The target was 5-hydroxyisourate hydrolase from an unclassified Pseudoalteromonas, an enzyme of purine breakdown, and the binder was an antibody Fv made of a heavy chain (H:) and a light chain (L:). Nothing was measured: the complexes were modelled, and every effect on binding was a prediction computed from those modelled interfaces. Residues are numbered sequentially along each chain as shown, not by an antibody scheme, and target residues are called such throughout.

Target sequence: MSKSPITTHILDTSTGKPAANVAVKLFKLTNNEWVQLTQGKTDSDGRITDWLNTEVEFATYKLVFDLDSYYQNQPTPAFYPEAQITFRLQDTKHHHIPLLLSPFGYSTYRGS

Starting design: VH: EVQLVQSGAEVKKPGESLKISCKGSGYDFKYHAMHWVRQAPGQRLEWMGSILHYMDLTAYNQKFKDRFVFSLDTSVSTAYLQISSLKAEDTAVYYCARILNDAMDYWGQGTTVTVSS VL: DIQMTQSPSSVSASVGDRVTITCSASQGIGILLNWYQQKPGKAPKLLIYHASTLQSGVPSRFSGSGSGTDFTLTISSLQPEDFATYYCQYHFYMIATFGGGTKLEIK

Folding the sequences together gives this model.
């Protein structure tokens, strides 16, 4: 299957495993409001790769990761019920947005 | 039973190069960051950097950005540290360590490197 | 850049003594602080992670406390095998910084 223009993957650094079945929503900032474009769940390798089949515009977008349901199945309770990553699309290239996850924090970086 | 097994001791001259291996077993190698830590004779532990296959990330302590290169071969579950243009001050024990629970829970046995003219 | 400062740099103690080693961070690090034990010629061994969580297989006489900038490792009753060098470490994902170490010697 071809990749969507915006993709994500999640590694749980406390378990050393990809974070599967994490619900994620993708929003676009339109007229100062967040409009949901799509949603999905990470697969067994912690990835979402094929949830958006439309062209993307140069705009501000946001990913919202539902961490509560993920951590309910983990031995360590989590402080953060969700993670949000806001980013800009400034070209038409594929944009991969990673999430490094632990119970005590999360981080991201610009993927290629 | 997680294990990290490093390559044997090295004696080198200044200007030469070397490559230390660290083979992991007993866990899923590609999902755990591998860190490199140096300890010169009689000195403290010094963090050199880390590499993580799954996220395609490499981080270096600024001190080690020039002559030190981390790499991985996930087909044989092995991390490598390459040091070029060796100097006398590179004489140290070099450790690999994996990450779990935000900590270095397993360490290699160390590779002693001696650089002398 | 976060700096980790340990004290004391060395301590002499007897079997059965209670020993406290401290570690200070140059800025707040929450509970992202680990403790390691290293014996001469050996690799370090993880004792405590997340400031106070005891690693599996580590004796209960070891304990850790603290958050923010000030952290403590305590050994409640020293055993002969506890004479070693102890390191604190800040770790966050891909980055780590070690303290200078505390050498615990037999009196």

In the starting model, the heavy chain covered the target strand around H9 and L11. H:Y31 in CDR-H1 lay against target L11 and P18 and hydrogen-bonded to D45. In CDR-H2, H:L52 touched target L11, H:Y54 reached H9, L11, P18 and D45, H:M55 spanned H9, L11, P98, L99, L100 and Y109, and H:L57 met Y109. H:L100 in CDR-H3 rested on target T15. The light chain approached from the other side: L:I31 and L:H50 sat against target F104, while L:Y93 in CDR-L3 lay among T13, L100, L101, S102, G105, Y106 and S107. This design was the first baseline; each candidate was compared with the baseline of its moment and replaced it only if predicted to bind better.

The first candidate carried the edit H:Y54F. The tyrosine made contact with target H9, L11, P18 and D45, and its side chain hydrogen-bonded to the backbone of D45. The H:Y54F variant was predicted to bind the target worse, and the baseline was kept. The modelled position of F54 was too uncertain for its contacts to be read. Phenylalanine keeps the ring but has no hydroxyl, so loss of the hydrogen bond to D45 was a plausible cause.

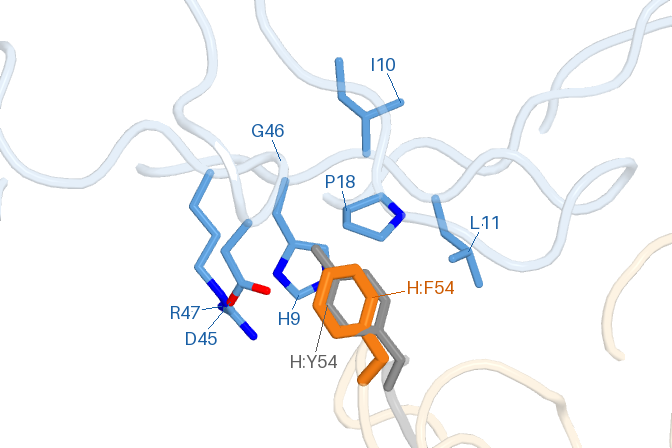
H:Y54F, with the old side chain in gray, the new one in orange and target residues, including H9, L11, P18 and D45, in blue. The close-ups each come from a single predicted structure, whose polar contacts are dashed; the text follows the consensus of the predictions, so the two can differ.

The next candidate changed the same tyrosine, with the same contacts, to glutamate: H:Y54E. Introducing this edit was predicted to lower binding to the target by a large margin, so the baseline stayed. No reliable placement of E54 emerged. The likely problem was a negative charge brought close to target D45, which is also acidic, together with the loss of the aromatic ring.

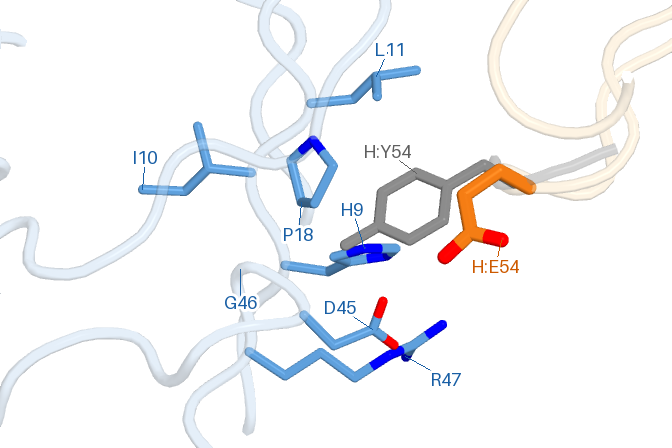
H:Y54E beside target H9, L11, P18, D45 and R47.

Attention then moved to CDR-H3 with H:L100N. The leucine made a single contact, with target T15. For H:L100N against the baseline, the predicted advantage lay heavily with the baseline, which was retained. The model did not place N100 with confidence. Asparagine is polar where leucine is greasy, so a lost hydrophobic contact may have contributed, though one contact hardly explains so large a drop.

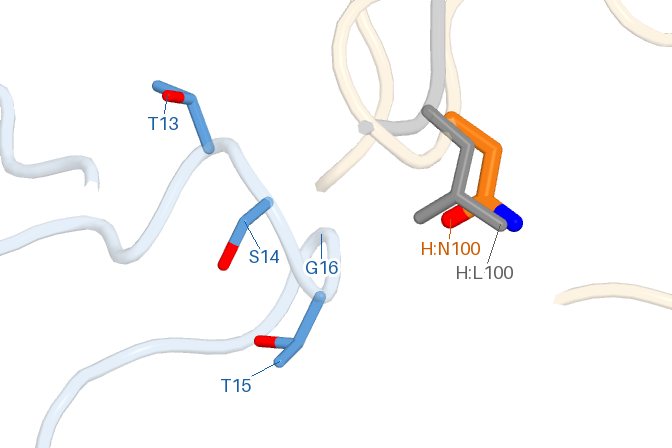
H:L100N near target T13, S14, T15 and G16.

The following candidate combined H:H53Y, H:D102L and L:Y93G. H:H53 had no lasting contact with the target, H:D102 came only marginally near T13, S102 and F104, and L:Y93 held the broad set of CDR-L3 contacts described above, with side-chain hydrogen bonds to the backbone of target L100, S102, G105 and Y106. The predicted annotation for H:H53Y+H:D102L+L:Y93G was affinity-neutral, and the baseline was not replaced. G93 kept only faint contact with target L100, S107 and Y109, and Y53 still met nothing consistently. Elsewhere, H:M55 reached target I10, L:F92 reached G105, and the backbone of H:Y54 hydrogen-bonded to R47. These gains may have offset the lost tyrosine, but the three edits cannot be separated.

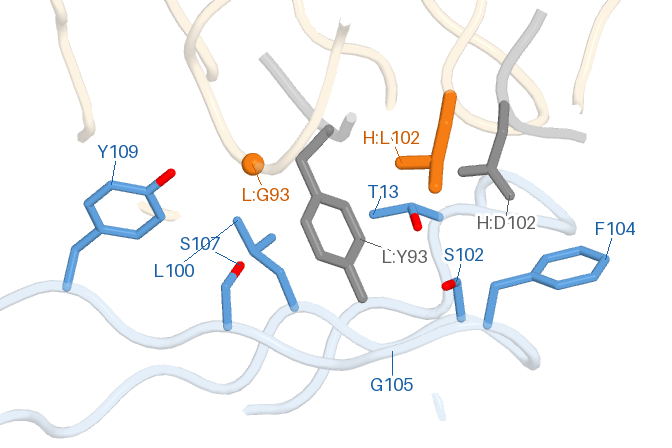
L:Y93G and H:D102L, with target T13, L100, S102, F104 and S107 among the residues drawn.

L:Y93H was then tried alone, replacing the same well-connected tyrosine with histidine. With L:Y93H in place, predicted binding to the target was stronger than for the baseline, and the edit was carried forward. H93 still touched target T13, L100, L101, Y106 and S107 and hydrogen-bonded to S107, while L:F92 now met G105 and Y106 and H:M55 met I10. Histidine is smaller than tyrosine yet still aromatic and polar, which may have let it keep much of the contact while its neighbor settled closer.

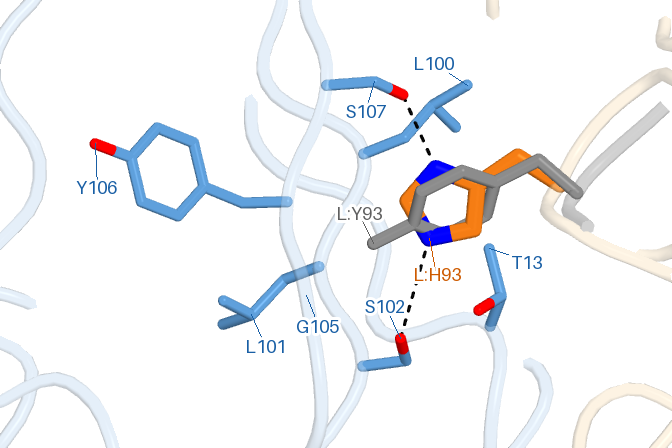
L:Y93H among target T13, L100, L101, S102, Y106 and S107.

The next edit, L:H91Q, lay two positions earlier in CDR-L3, where the histidine made no stable contact with the target. This edit was expected to strengthen the complex with the target, and it joined the baseline. Q91 made no stable contact either, and both L:F92 and L:H93 lost their contact with target S107. The contacts therefore do not explain the gain; an indirect effect on the loop is possible but was not shown.

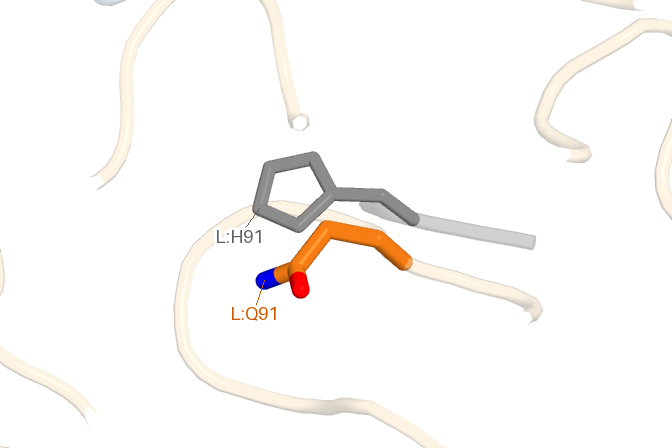
L:H91Q, a position with no target residue close enough to be drawn.

L:F92V came next. In the updated baseline, F92 lay against target G105 and Y106. The L:F92V variant was predicted to bind the target worse, and F92 was retained. V92 grazed only target Y109. New contacts did appear, between L:H93 and S107 and as backbone hydrogen bonds from H:Y54 to R47 and from L:M94 to Y109, but they evidently did not compensate. Valine is smaller and not aromatic, so the lost surface against G105 and Y106 was the likely cost.

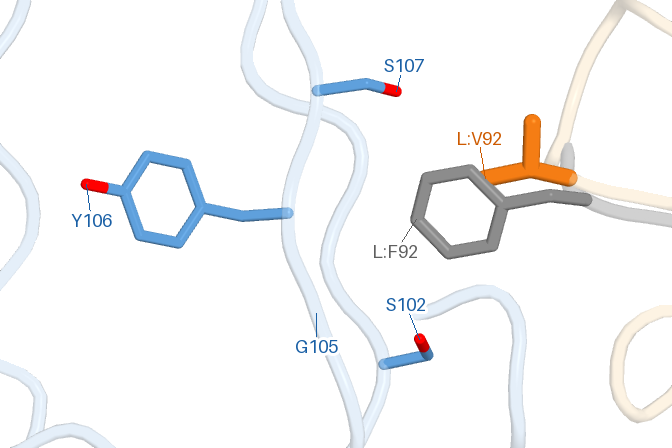
L:F92V near target S102, G105, Y106 and S107.

In CDR-L1, L:L32V replaced a leucine that had no dependable contact with the target. Introducing L:L32V was predicted to leave binding about the same, so the baseline did not change. V32 did touch target F104, H:D102 gained a hydrogen bond to S102, and L:H93 met S107. Leucine and valine are both hydrophobic and similar in size, which fits the small effect, although the added contacts brought no predicted benefit.

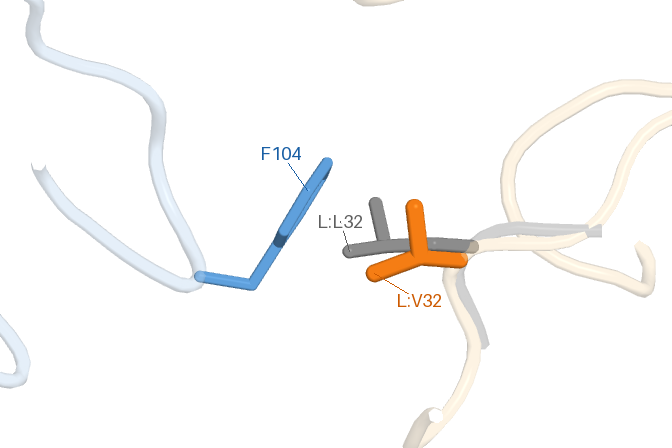
L:L32V facing target F104.

H:L52Y altered a CDR-H2 leucine that touched target L11. For H:L52Y against the baseline, the prediction gave a large advantage to the baseline, and L52 stayed. Y52 met both target L11 and L100, and H:Y54 and L:M94 formed backbone hydrogen bonds to R47 and Y109, while H:L57 reached P98. Only the contact between H:Y54 and P18 was lost. The contact list does not account for the drop; the greater bulk of tyrosine may have been poorly tolerated.

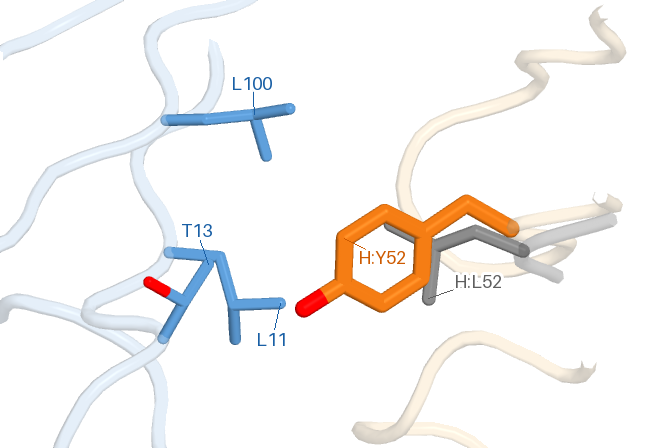
H:L52Y with target L11, T13 and L100.

Another combination joined H:M55Q, H:L100N and L:H50Y. M55 spanned target H9, I10, L11, P98, L99 and L100, H:L100 touched T15, and L:H50 touched F104. The predicted annotation for the set was strongly affinity-reducing, and none of it was adopted. None of the three new side chains could be placed reliably. H:L100N had already been predicted far worse alone, so it could account for much of the result; replacing greasy M55 with polar glutamine may have added to it, but neither that edit nor L:H50Y was isolated.

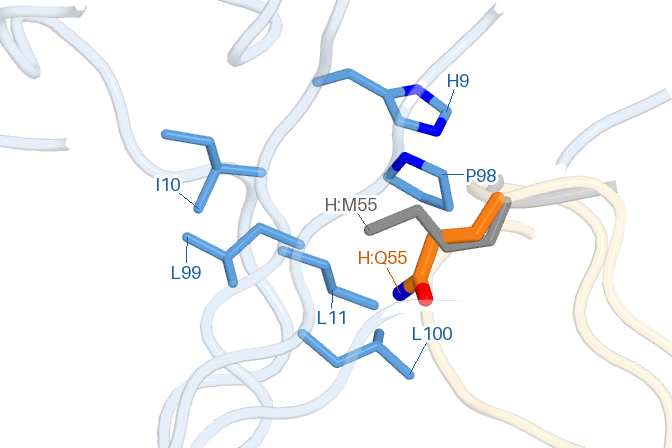
H:M55Q laid onto the earlier design's pose, beside target H9, I10, L11, P98, L99 and L100.

L:H93L returned to the center of CDR-L3. H93 now touched target T13, L100, L101 and Y106 and hydrogen-bonded to S102 and S107. With L:H93L in place, predicted binding was weaker than for the baseline, which was kept. L93 touched only target T13 and L100. H:M55 gained Y109 but lost I10, H:Y54 gained R47, L:F92 lost Y106, and a backbone hydrogen bond between H:N101 and T13 disappeared. Leucine's side chain cannot hydrogen-bond, a probable reason for the loss.

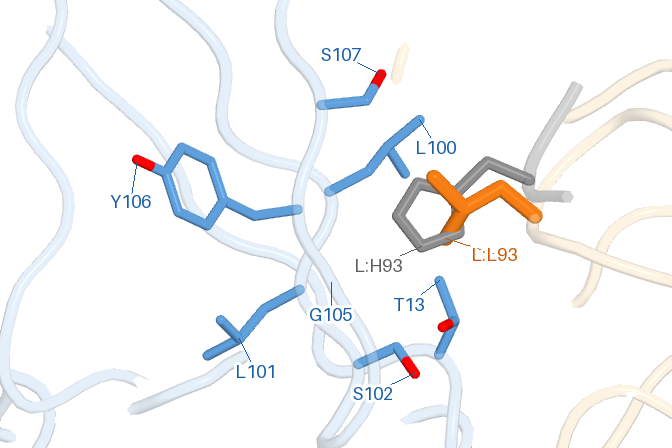
L:H93L with target T13, L100, L101, S102, Y106 and S107.

The same leucine was then combined with two heavy-chain edits, as H:H53Y+H:D102N+L:H93L. H:H53 had no lasting target contact, H:D102 was only marginally close to T13 and S102, and L:H93 had the contacts just described. The combination was expected to weaken the complex with the target, and the baseline held. Y53 remained without stable contact, N102 stayed near S102 only, and L93 touched target T13, L100 and S107. The lost hydrogen bonds of H93 may again have mattered, and the companion edits did not rescue the candidate.

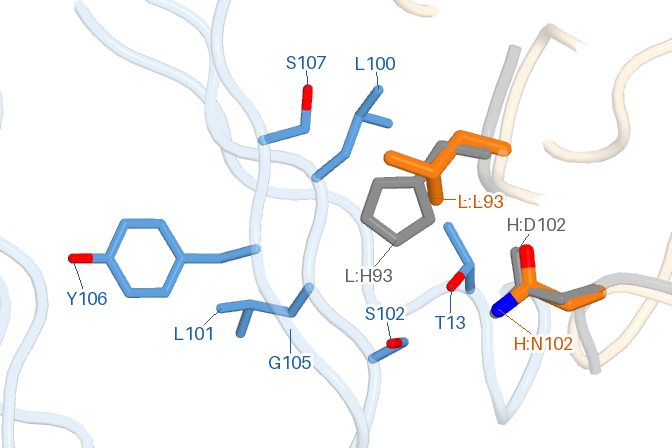
L:H93L and H:D102N, with target T13, L100, S102, Y106 and S107 among the residues drawn.

H:Y54G, H:I99G and H:A103K were introduced together. Y54 lay against target H9, L11 and P18, with side-chain hydrogen bonds to the backbone of I10 and D45; neither H:I99 nor H:A103 had a stable target contact. The H:Y54G+H:I99G+H:A103K variant was predicted to bind the target better, and all three edits entered the baseline. G54 kept only slight contact with target H9 and R47, and G99 and K103 made none that lasted. H:Y31, however, now touched and hydrogen-bonded to H9, and H:L52 reached L100. Glycine's lack of a side chain may have left room for H:Y31, but the credit cannot be divided among the three edits.

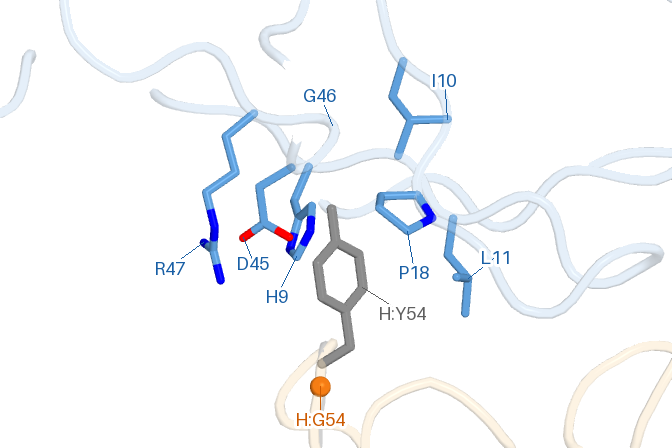
H:Y54G near target H9, I10, L11, P18, D45 and R47.

L:H93L was tested on this new baseline, where H93 still touched target T13, L100, L101 and Y106 and hydrogen-bonded to S102 and S107. Introducing it was predicted to lower binding to the target, so H93 remained. L93 touched T13, L100 and S107. H:H32 gained G16 and H:D102 a hydrogen bond to S102, while H:L57 lost P98 and L:M94 lost Y109. The missing polar group of histidine was once more the simplest explanation.

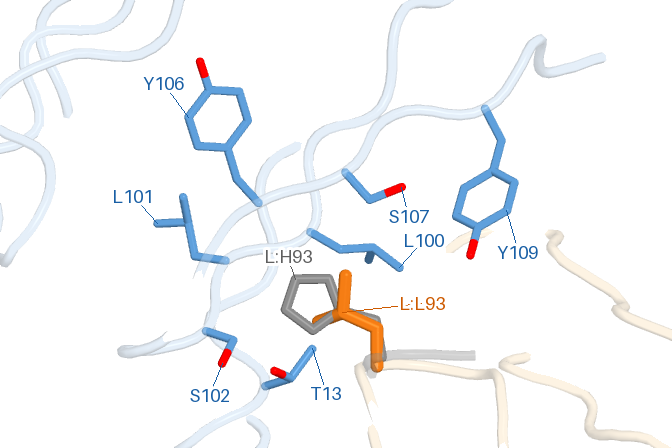
L:H93L on the updated baseline, with target T13, L100, S102, Y106, S107 and Y109 among the residues drawn.

H:Y31Q changed the CDR-H1 tyrosine that touched target H9, L11 and P18 and hydrogen-bonded to H9 and D45. For H:Y31Q against the baseline, the predicted advantage to the baseline was large, and Y31 was kept. Q31 could not be placed with confidence. Glutamine is polar but has no aromatic ring, so loss of the ring's contact surface was the likely cause.

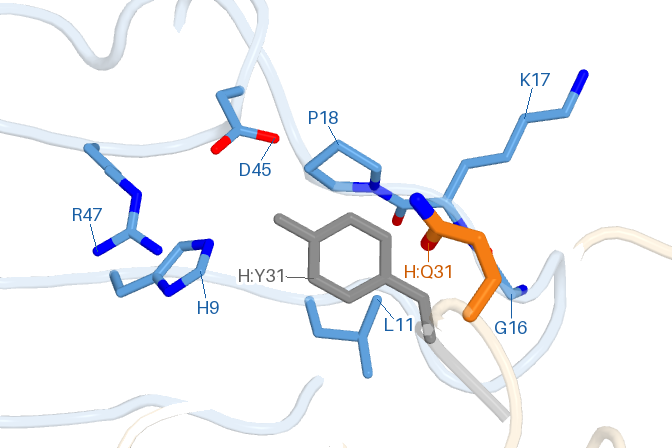
H:Y31Q laid onto the earlier design's pose, near target H9, L11, P18 and D45.

A further candidate joined H:Y31L, H:D56H and L:M94I. Y31 had the contacts just listed, H:D56 came only slightly near target G111 and S112, and L:M94 touched L100 and Y109. The predicted annotation was strongly affinity-reducing, and the baseline stood. None of the new side chains had a reliable position. Leucine offers neither a ring nor a hydrogen bond, so H:Y31L may have been the main cost, though the other two edits were not tested alone.

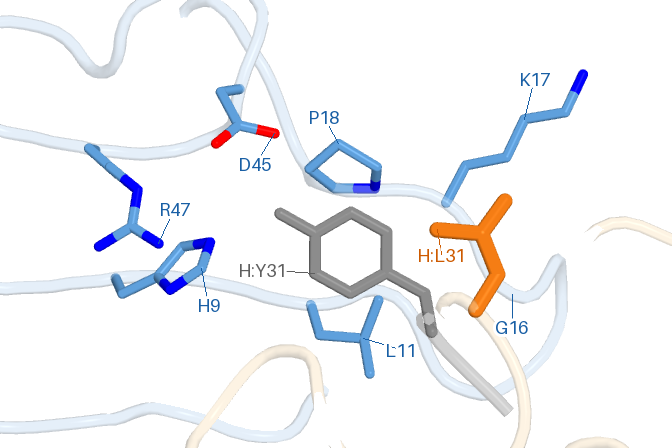
H:Y31L laid onto the earlier design's pose, near target H9, L11, P18 and D45.

The best design overall was therefore the starting Fv with L:Y93H, L:H91Q, H:Y54G, H:I99G and H:A103K. It was predicted to bind far better than the start, with moderate confidence in its modelled interface.

Best design: VH: EVQLVQSGAEVKKPGESLKISCKGSGYDFKYHAMHWVRQAPGQRLEWMGSILHGMDLTAYNQKFKDRFVFSLDTSVSTAYLQISSLKAEDTAVYYCARGLNDKMDYWGQGTTVTVSS VL: DIQMTQSPSSVSASVGDRVTITCSASQGIGILLNWYQQKPGKAPKLLIYHASTLQSGVPSRFSGSGSGTDFTLTISSLQPEDFATYYCQYQFHMIATFGGGTKLEIK

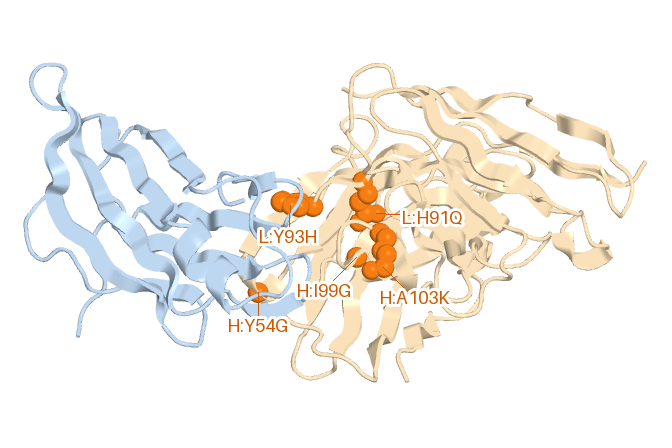
The whole final complex, with the target in pale blue, the binder in pale orange and the side chains that differ from the start as orange spheres.

Taken together, the predictions favor a binder that sets an aromatic, hydrogen-bonding side chain at H:31 against target H9, L11, P18 and D45; tyrosine did this, and glutamine was predicted far worse. At H:52, leucine was favored over the bulkier tyrosine. H:M55 covered a greasy patch from target H9 to L11 and on to P98 and L100, which suggests a hydrophobic side chain there, although its only replacement was tested in combination. H:L100 beside target T15 should stay hydrophobic, since asparagine was strongly disfavored.

On the light chain, histidine was favored at L:93, where it can both touch the target and hydrogen-bond to S102 and S107; tyrosine was predicted weaker than histidine, and leucine weaker in every setting tried. L:F92 should keep its aromatic ring against target G105 and Y106. Around target F104, L:32 accepted either leucine or valine.

H:54 calls for caution. From tyrosine, phenylalanine was disfavored and glutamate, close to target D45, strongly so, yet glycine was accepted alongside H:I99G and H:A103K, so its own contribution remains unknown. The gain from L:H91Q also lacks an explanation in the contacts. The predictions advise against acidic groups near D45, polar replacements for buried greasy side chains, and loss of the H:31 ring.